Editing a nanobody against a Nevskia PIN family protein

The target, a putative toxin-antitoxin system toxin component of the PIN family from Nevskia, or possibly one domain of it: MSALYVIDTNVVVSALLTANPDSPPVVILQRMLGGELRYLLSTDLLAEYRSVLLRPRLMRKHGLDETELDELLTEIAANGTHREPQSSPPSPDPNDAHLLALLDCEPRAVLVSGDELTLYAVTPRSRSMTPRELVEHLGANG

The starting nanobody: DVQLQESGGGLVQAGGSLRLSCAASGSDEVFAAMGWWRQAPGKEREFVARILRGVLPTLADSVKGRFTISIDSAENTLALQMNRLKPEDTAVYYCFAKLGREYWGQGTQVTVSS

The site combines target helix residues, including L16, Q30, L33, L72 and the acidic E68, E71 and E75, with loop residues such as A19, G63, L64 and D65. The nanobody meets it mainly through CDR2, with help from CDR1 and CDR3. Numbering is sequential along each chain, with no antibody scheme. Every structure and outcome here is computed, and none is measured.

Each mutant is compared with the baseline, the best design so far. Edits are always to the nanobody, and the residues they contact are the target's.

What do R53→K and L56→E do in CDR2? Predicted affinity is far lower, and no reliable pose emerges. In the baseline, R53 hydrogen bonds to the backbone of L16 and T18, while L56 rests on L33, L72 and E75. Lysine has fewer hydrogen bond donors, and glutamate brings negative charge to a greasy patch beside E75, so either could be responsible.

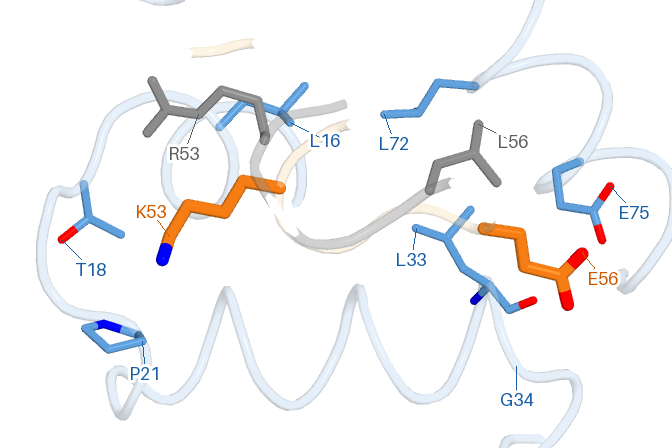
R53→K and L56→E overlaid on the baseline pose, with old side chains gray, new ones orange and target residues, including L16, T18, L33 and E75, blue. Dashes in these pictures mark polar contacts in a single prediction; only those that persist from model to model count as bonds in the text.

How about R50→Q with L52→T? Computed binding goes down sharply, leaving the pose uncertain. Glutamine cannot reproduce the salt bridge from R50 to E71, and threonine probably covers less of L64 and E68 than leucine does.

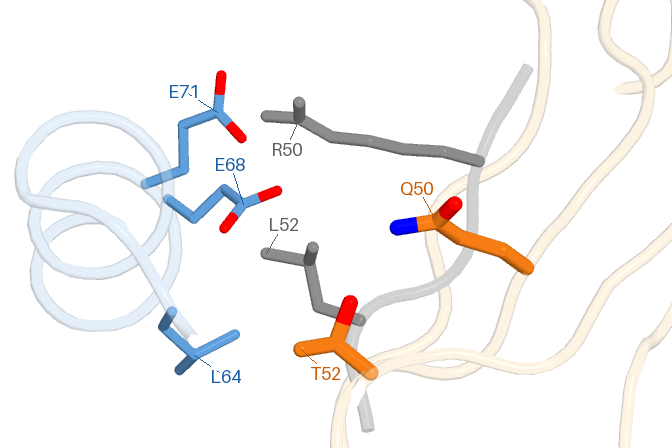
L52→T and R50→Q with target L64, E68 and E71.

And R50→E paired with L56→A? This mutant ranks much lower and has no dependable placement. The charge reversal would repel E71, and alanine would give up most of leucine's packing against L33 and L72.

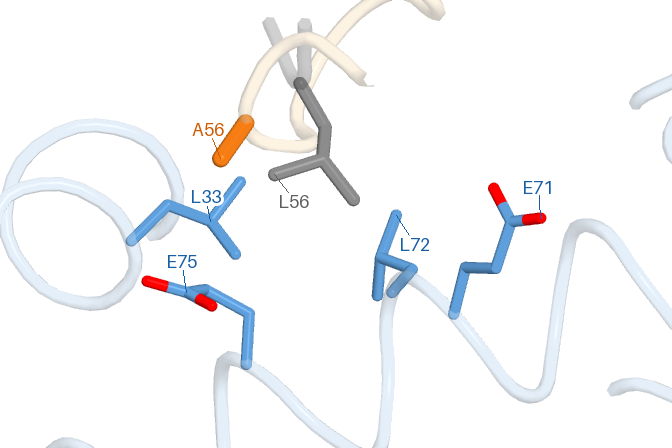
L56→A on the baseline pose, near target L33, L72 and E75.

What comes of V55→K and T58→Y? They are expected to hurt badly, and the binding geometry is unresolved. V55 sits against Q30 and L33, where a charge may be unwelcome. T58 only grazes E71, but a bulky ring there might crowd the interface.

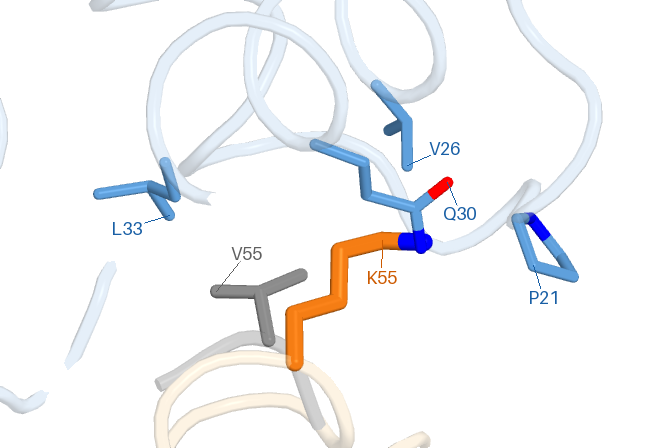
V55→K superimposed on the baseline pose, near target Q30 and L33.

What about T58→A with K98→R in CDR3? Predicted affinity is higher. Position 58 gives up its faint touch on E71. Where K98 forms salt bridges with D65 and E68, R98 keeps the one to E68 and hydrogen bonds to the backbone of G63. Arginine's broad charged tip plausibly suits this mix of acceptors, though the edits are not tested apart. Both enter the baseline.

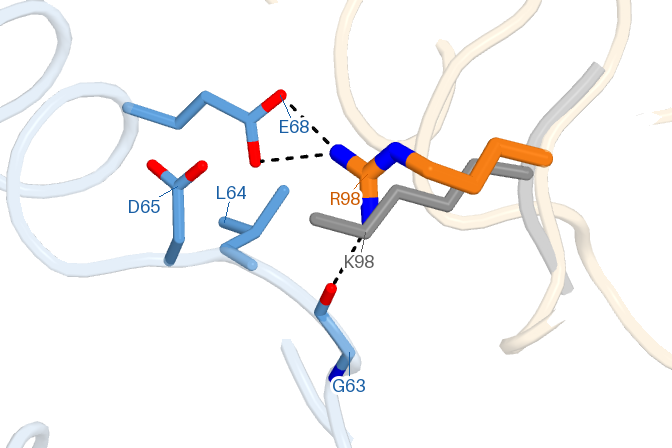
K98→R with target G63, D65 and E68.

How do A32→L in CDR1 and R53→K fare? Computed binding falls steeply, with no trustworthy pose. A32 lies against G63, where leucine may not fit, and lysine may not sustain the backbone hydrogen bonds of R53.

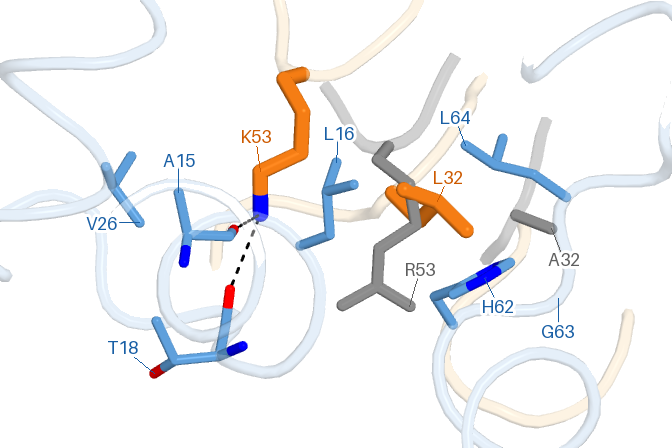
R53→K and A32→L with target L16, T18 and G63.

What if R50→E comes with L56→I? The mutant ranks far lower and cannot be placed with confidence. Isoleucine stays hydrophobic, so the lost salt bridge to E71 is the likelier cause, but its different branching could also disturb packing on L33 and L72.

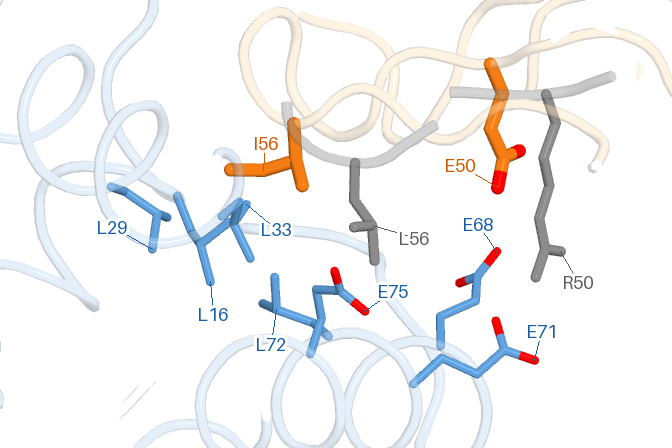
L56→I and R50→E with target L33, E71 and L72.

Where do R53→W and R98→G lead? Predicted affinity is much lower, and the pose is in doubt. The baseline's R53 bonds to the backbone of L16 and T18, and R98 to G63 and E68. A rigid ring and a residue without a side chain are unlikely to replace those links.

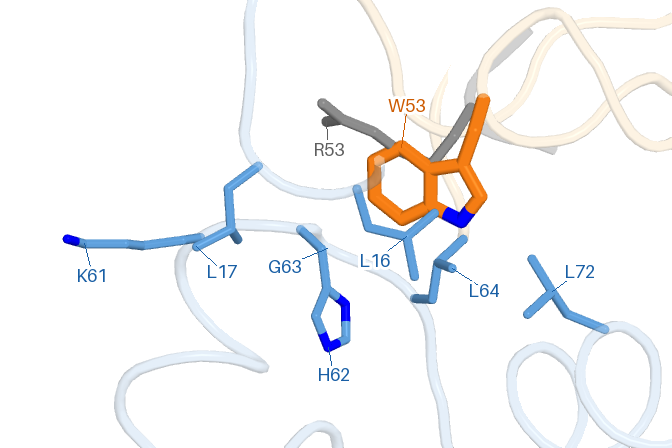
R53→W laid onto the baseline pose, near target L16, H62 and L64.

What is the effect of L52→A and V55→L? The pair is expected to hurt greatly, and no clear pose forms. Alanine would leave space over L64 and E68, while a longer side chain at 55 may fit differently against Q30 and L33.

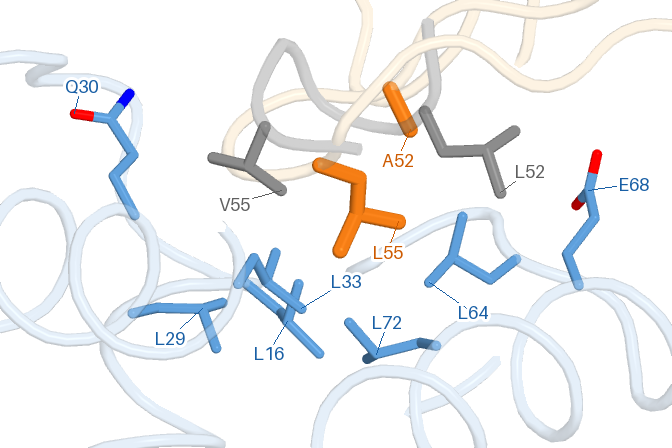
V55→L and L52→A with target Q30, L33, L64 and E68.

How does the design respond to F31→P and L52→W? The modelled interface improves. L52 covers only L64 and E68, whereas W52 spreads over L33, L64, E71 and L72 and hydrogen bonds to E68. A large ring with a polar NH seems suited to leucines bordered by acids. Position 31 has no lasting contact before or after, though proline could shape CDR1.

The pose also shifts. Nanobody A33 now packs on E68 and R50 on E71, V30 leaves A19, and R53 bonds to the backbone of L16 and H62, releasing T18. Both edits are carried forward.

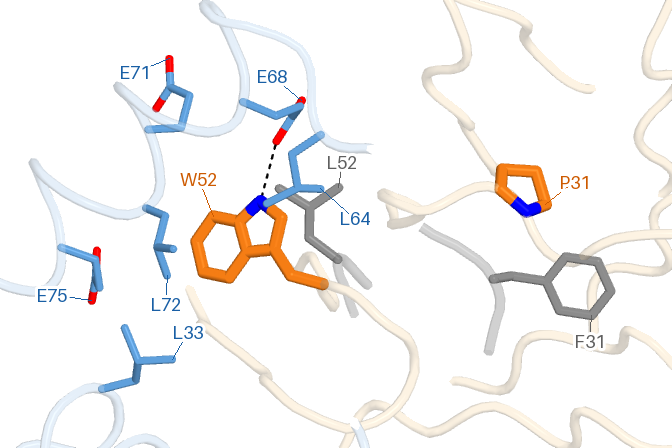
L52→W and F31→P with target L33, L64, E68, E71 and L72.

What happens with R50→H and R53→N? Computed binding goes down a long way, without a credible pose. R50 now pairs with both E68 and E71, and R53 reaches the backbone of L16 and H62. Shorter, largely uncharged replacements probably cannot do either job.

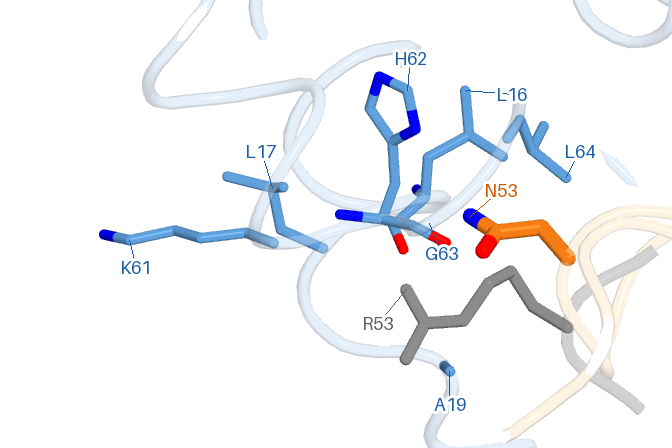
R53→N overlaid on the baseline pose, near target L16, A19 and H62.

And R50→K together with P57→T? This mutant ranks far lower. K50 keeps both salt bridges, and T57 hydrogen bonds to Q30, which proline only brushes. However, positions 50 and 52 stop packing on E71, and R53 and V55 lose A19. Looser packing may be the cost, though the contacts do not fully explain so large a drop.

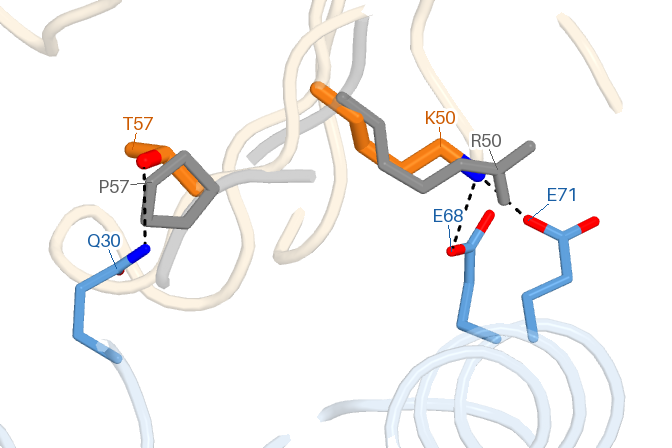
R50→K and P57→T with target Q30, E68 and E71.

What do A33→N and W52→R bring? The modelled interface deteriorates severely. N33 trades packing on E68 for a hydrogen bond, and R52 finds a salt bridge with E75. But tryptophan's cover of the target leucines disappears, and R50 loses its bridge to E68. The new polar links apparently cannot make up for this.

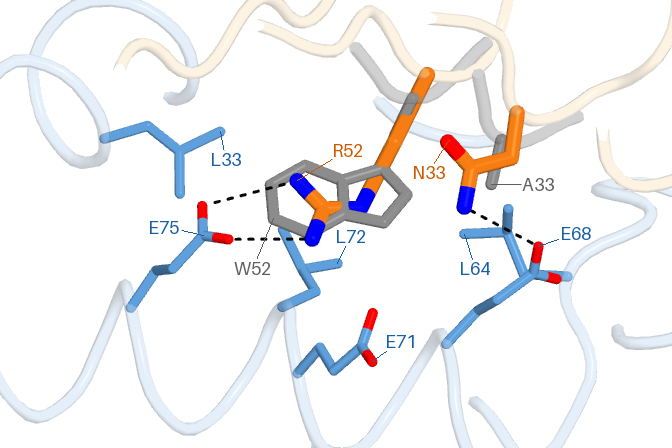
W52→R and A33→N with target L33, L64, E68, L72 and E75.

How about R53→K alongside R98→W? Predicted affinity is far lower, with no settled pose. R98 here packs on T67 and E68 and forms a salt bridge with E68, which tryptophan cannot do. The backbone bonds of R53 are also at risk.

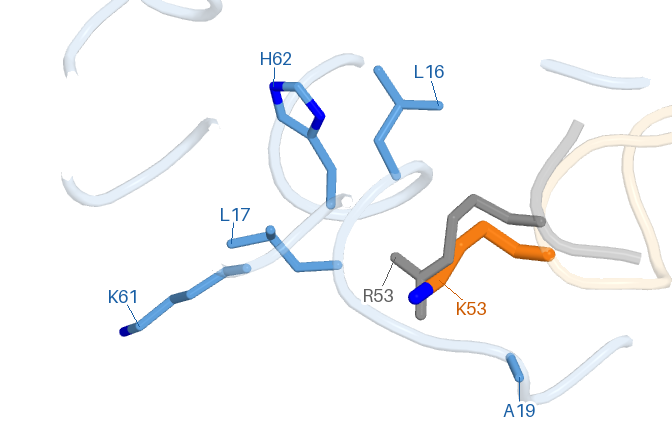
R53→K with target L16, A19 and H62.

What follows from P57→Y and F96→H? Computed binding goes up. Y57 packs on Q30 and hydrogen bonds to it through the backbone, plausibly because replacing proline frees an NH. H96 makes no persistent contact, where phenylalanine just touches E68. Meanwhile, the hydrogen bond from W52 moves to the backbone of E68, R50 loses its bridge to E68, and R53 leaves A19. Position 57 is the more visible contributor, but it is not isolated. The baseline takes both edits.

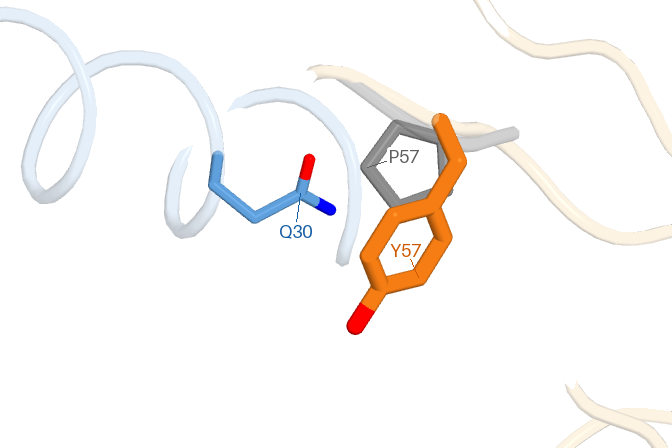
P57→Y with target Q30.

What about A32→P with W52→L? The mutant ranks much lower. P32 keeps G63 but loses L64, and of tryptophan's broad footprint, L52 retains only L64. R50 swings from E71 to E75, A58 loses E75, and R53 gains backbone bonds to L17 and K61. The smaller footprint at 52 likely matters.

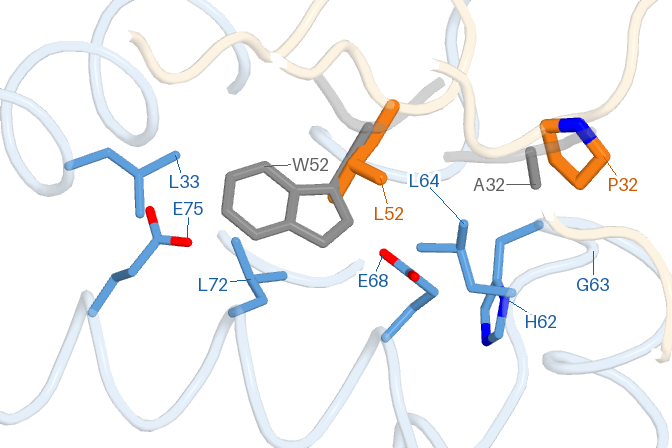
W52→L and A32→P with target L33, G63, L64 and L72.

And A32→P with W52→N? Computed binding drops heavily, and the pose is unreliable. Small, polar asparagine is unlikely to cover L33, L64 and L72, although the proline at 32 may share the blame.

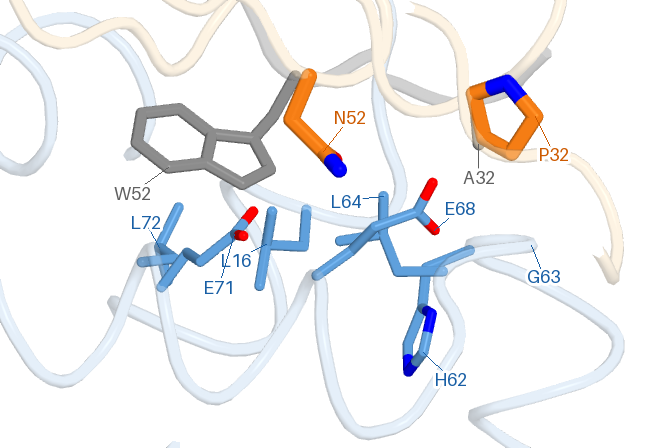
W52→N and A32→P placed on the baseline pose, near target G63, L64 and L72.

What do Y57→A and R98→K do? Predicted affinity is much lower. A57 keeps the backbone hydrogen bond to Q30 but loses the packing. K98 keeps the baseline's salt bridge to D65 but no longer lies on T67 and E68. V55 gains V26, yet the result suggests that packing at 57, 98 or both matters beyond the polar bonds.

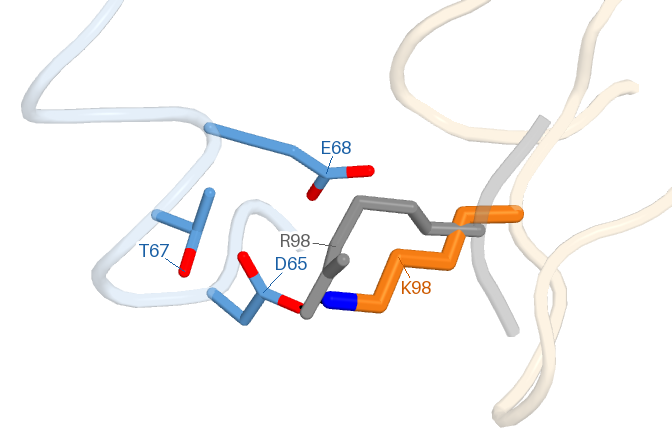
R98→K with target D65, T67 and E68.

The best design overall carries F31→P, L52→W, P57→Y, T58→A, F96→H and K98→R. It ranks far higher than the start, and its interface is predicted with confidence: DVQLQESGGGLVQAGGSLRLSCAASGSDEVPAAMGWWRQAPGKEREFVARIWRGVLYALADSVKGRFTISIDSAENTLALQMNRLKPEDTAVYYCHARLGREYWGQGTQVTVSS

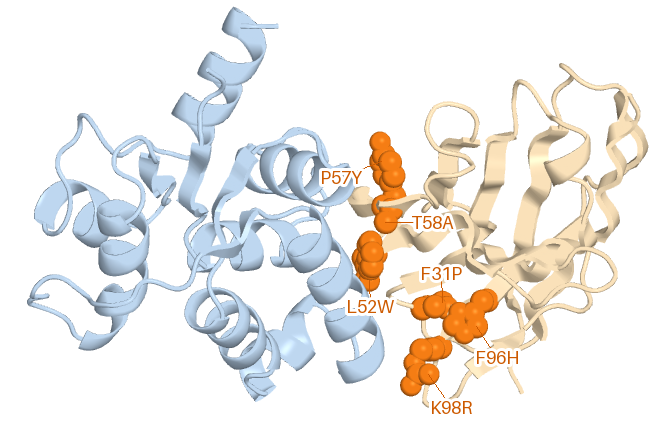
The final complex, with the target pale blue, the nanobody pale orange and the changed side chains as orange spheres.

The predictions favor a hydrophobic center in CDR2: tryptophan at 52 over target L33, L64 and L72, and leucine at 56 against L16, L29, Q30 and L33. Beside these, V55 rests on A19 and P21, and Y57 offers Q30 both packing and a backbone hydrogen bond. Around the center they favor arginines, at 50 for E71, at 53 for the backbone of L16 and H62, and at 98 for D65, T67 and E68. Small alanines at nanobody positions 32, 33 and 58 fit against G63 and L64, E68, and E75, respectively.

They disfavor acids at 50 or 56, smaller or charged replacements for W52, and lysine in place of those arginines, even where a salt bridge survives. Since every mutant carries paired edits, these single-position preferences remain inferences.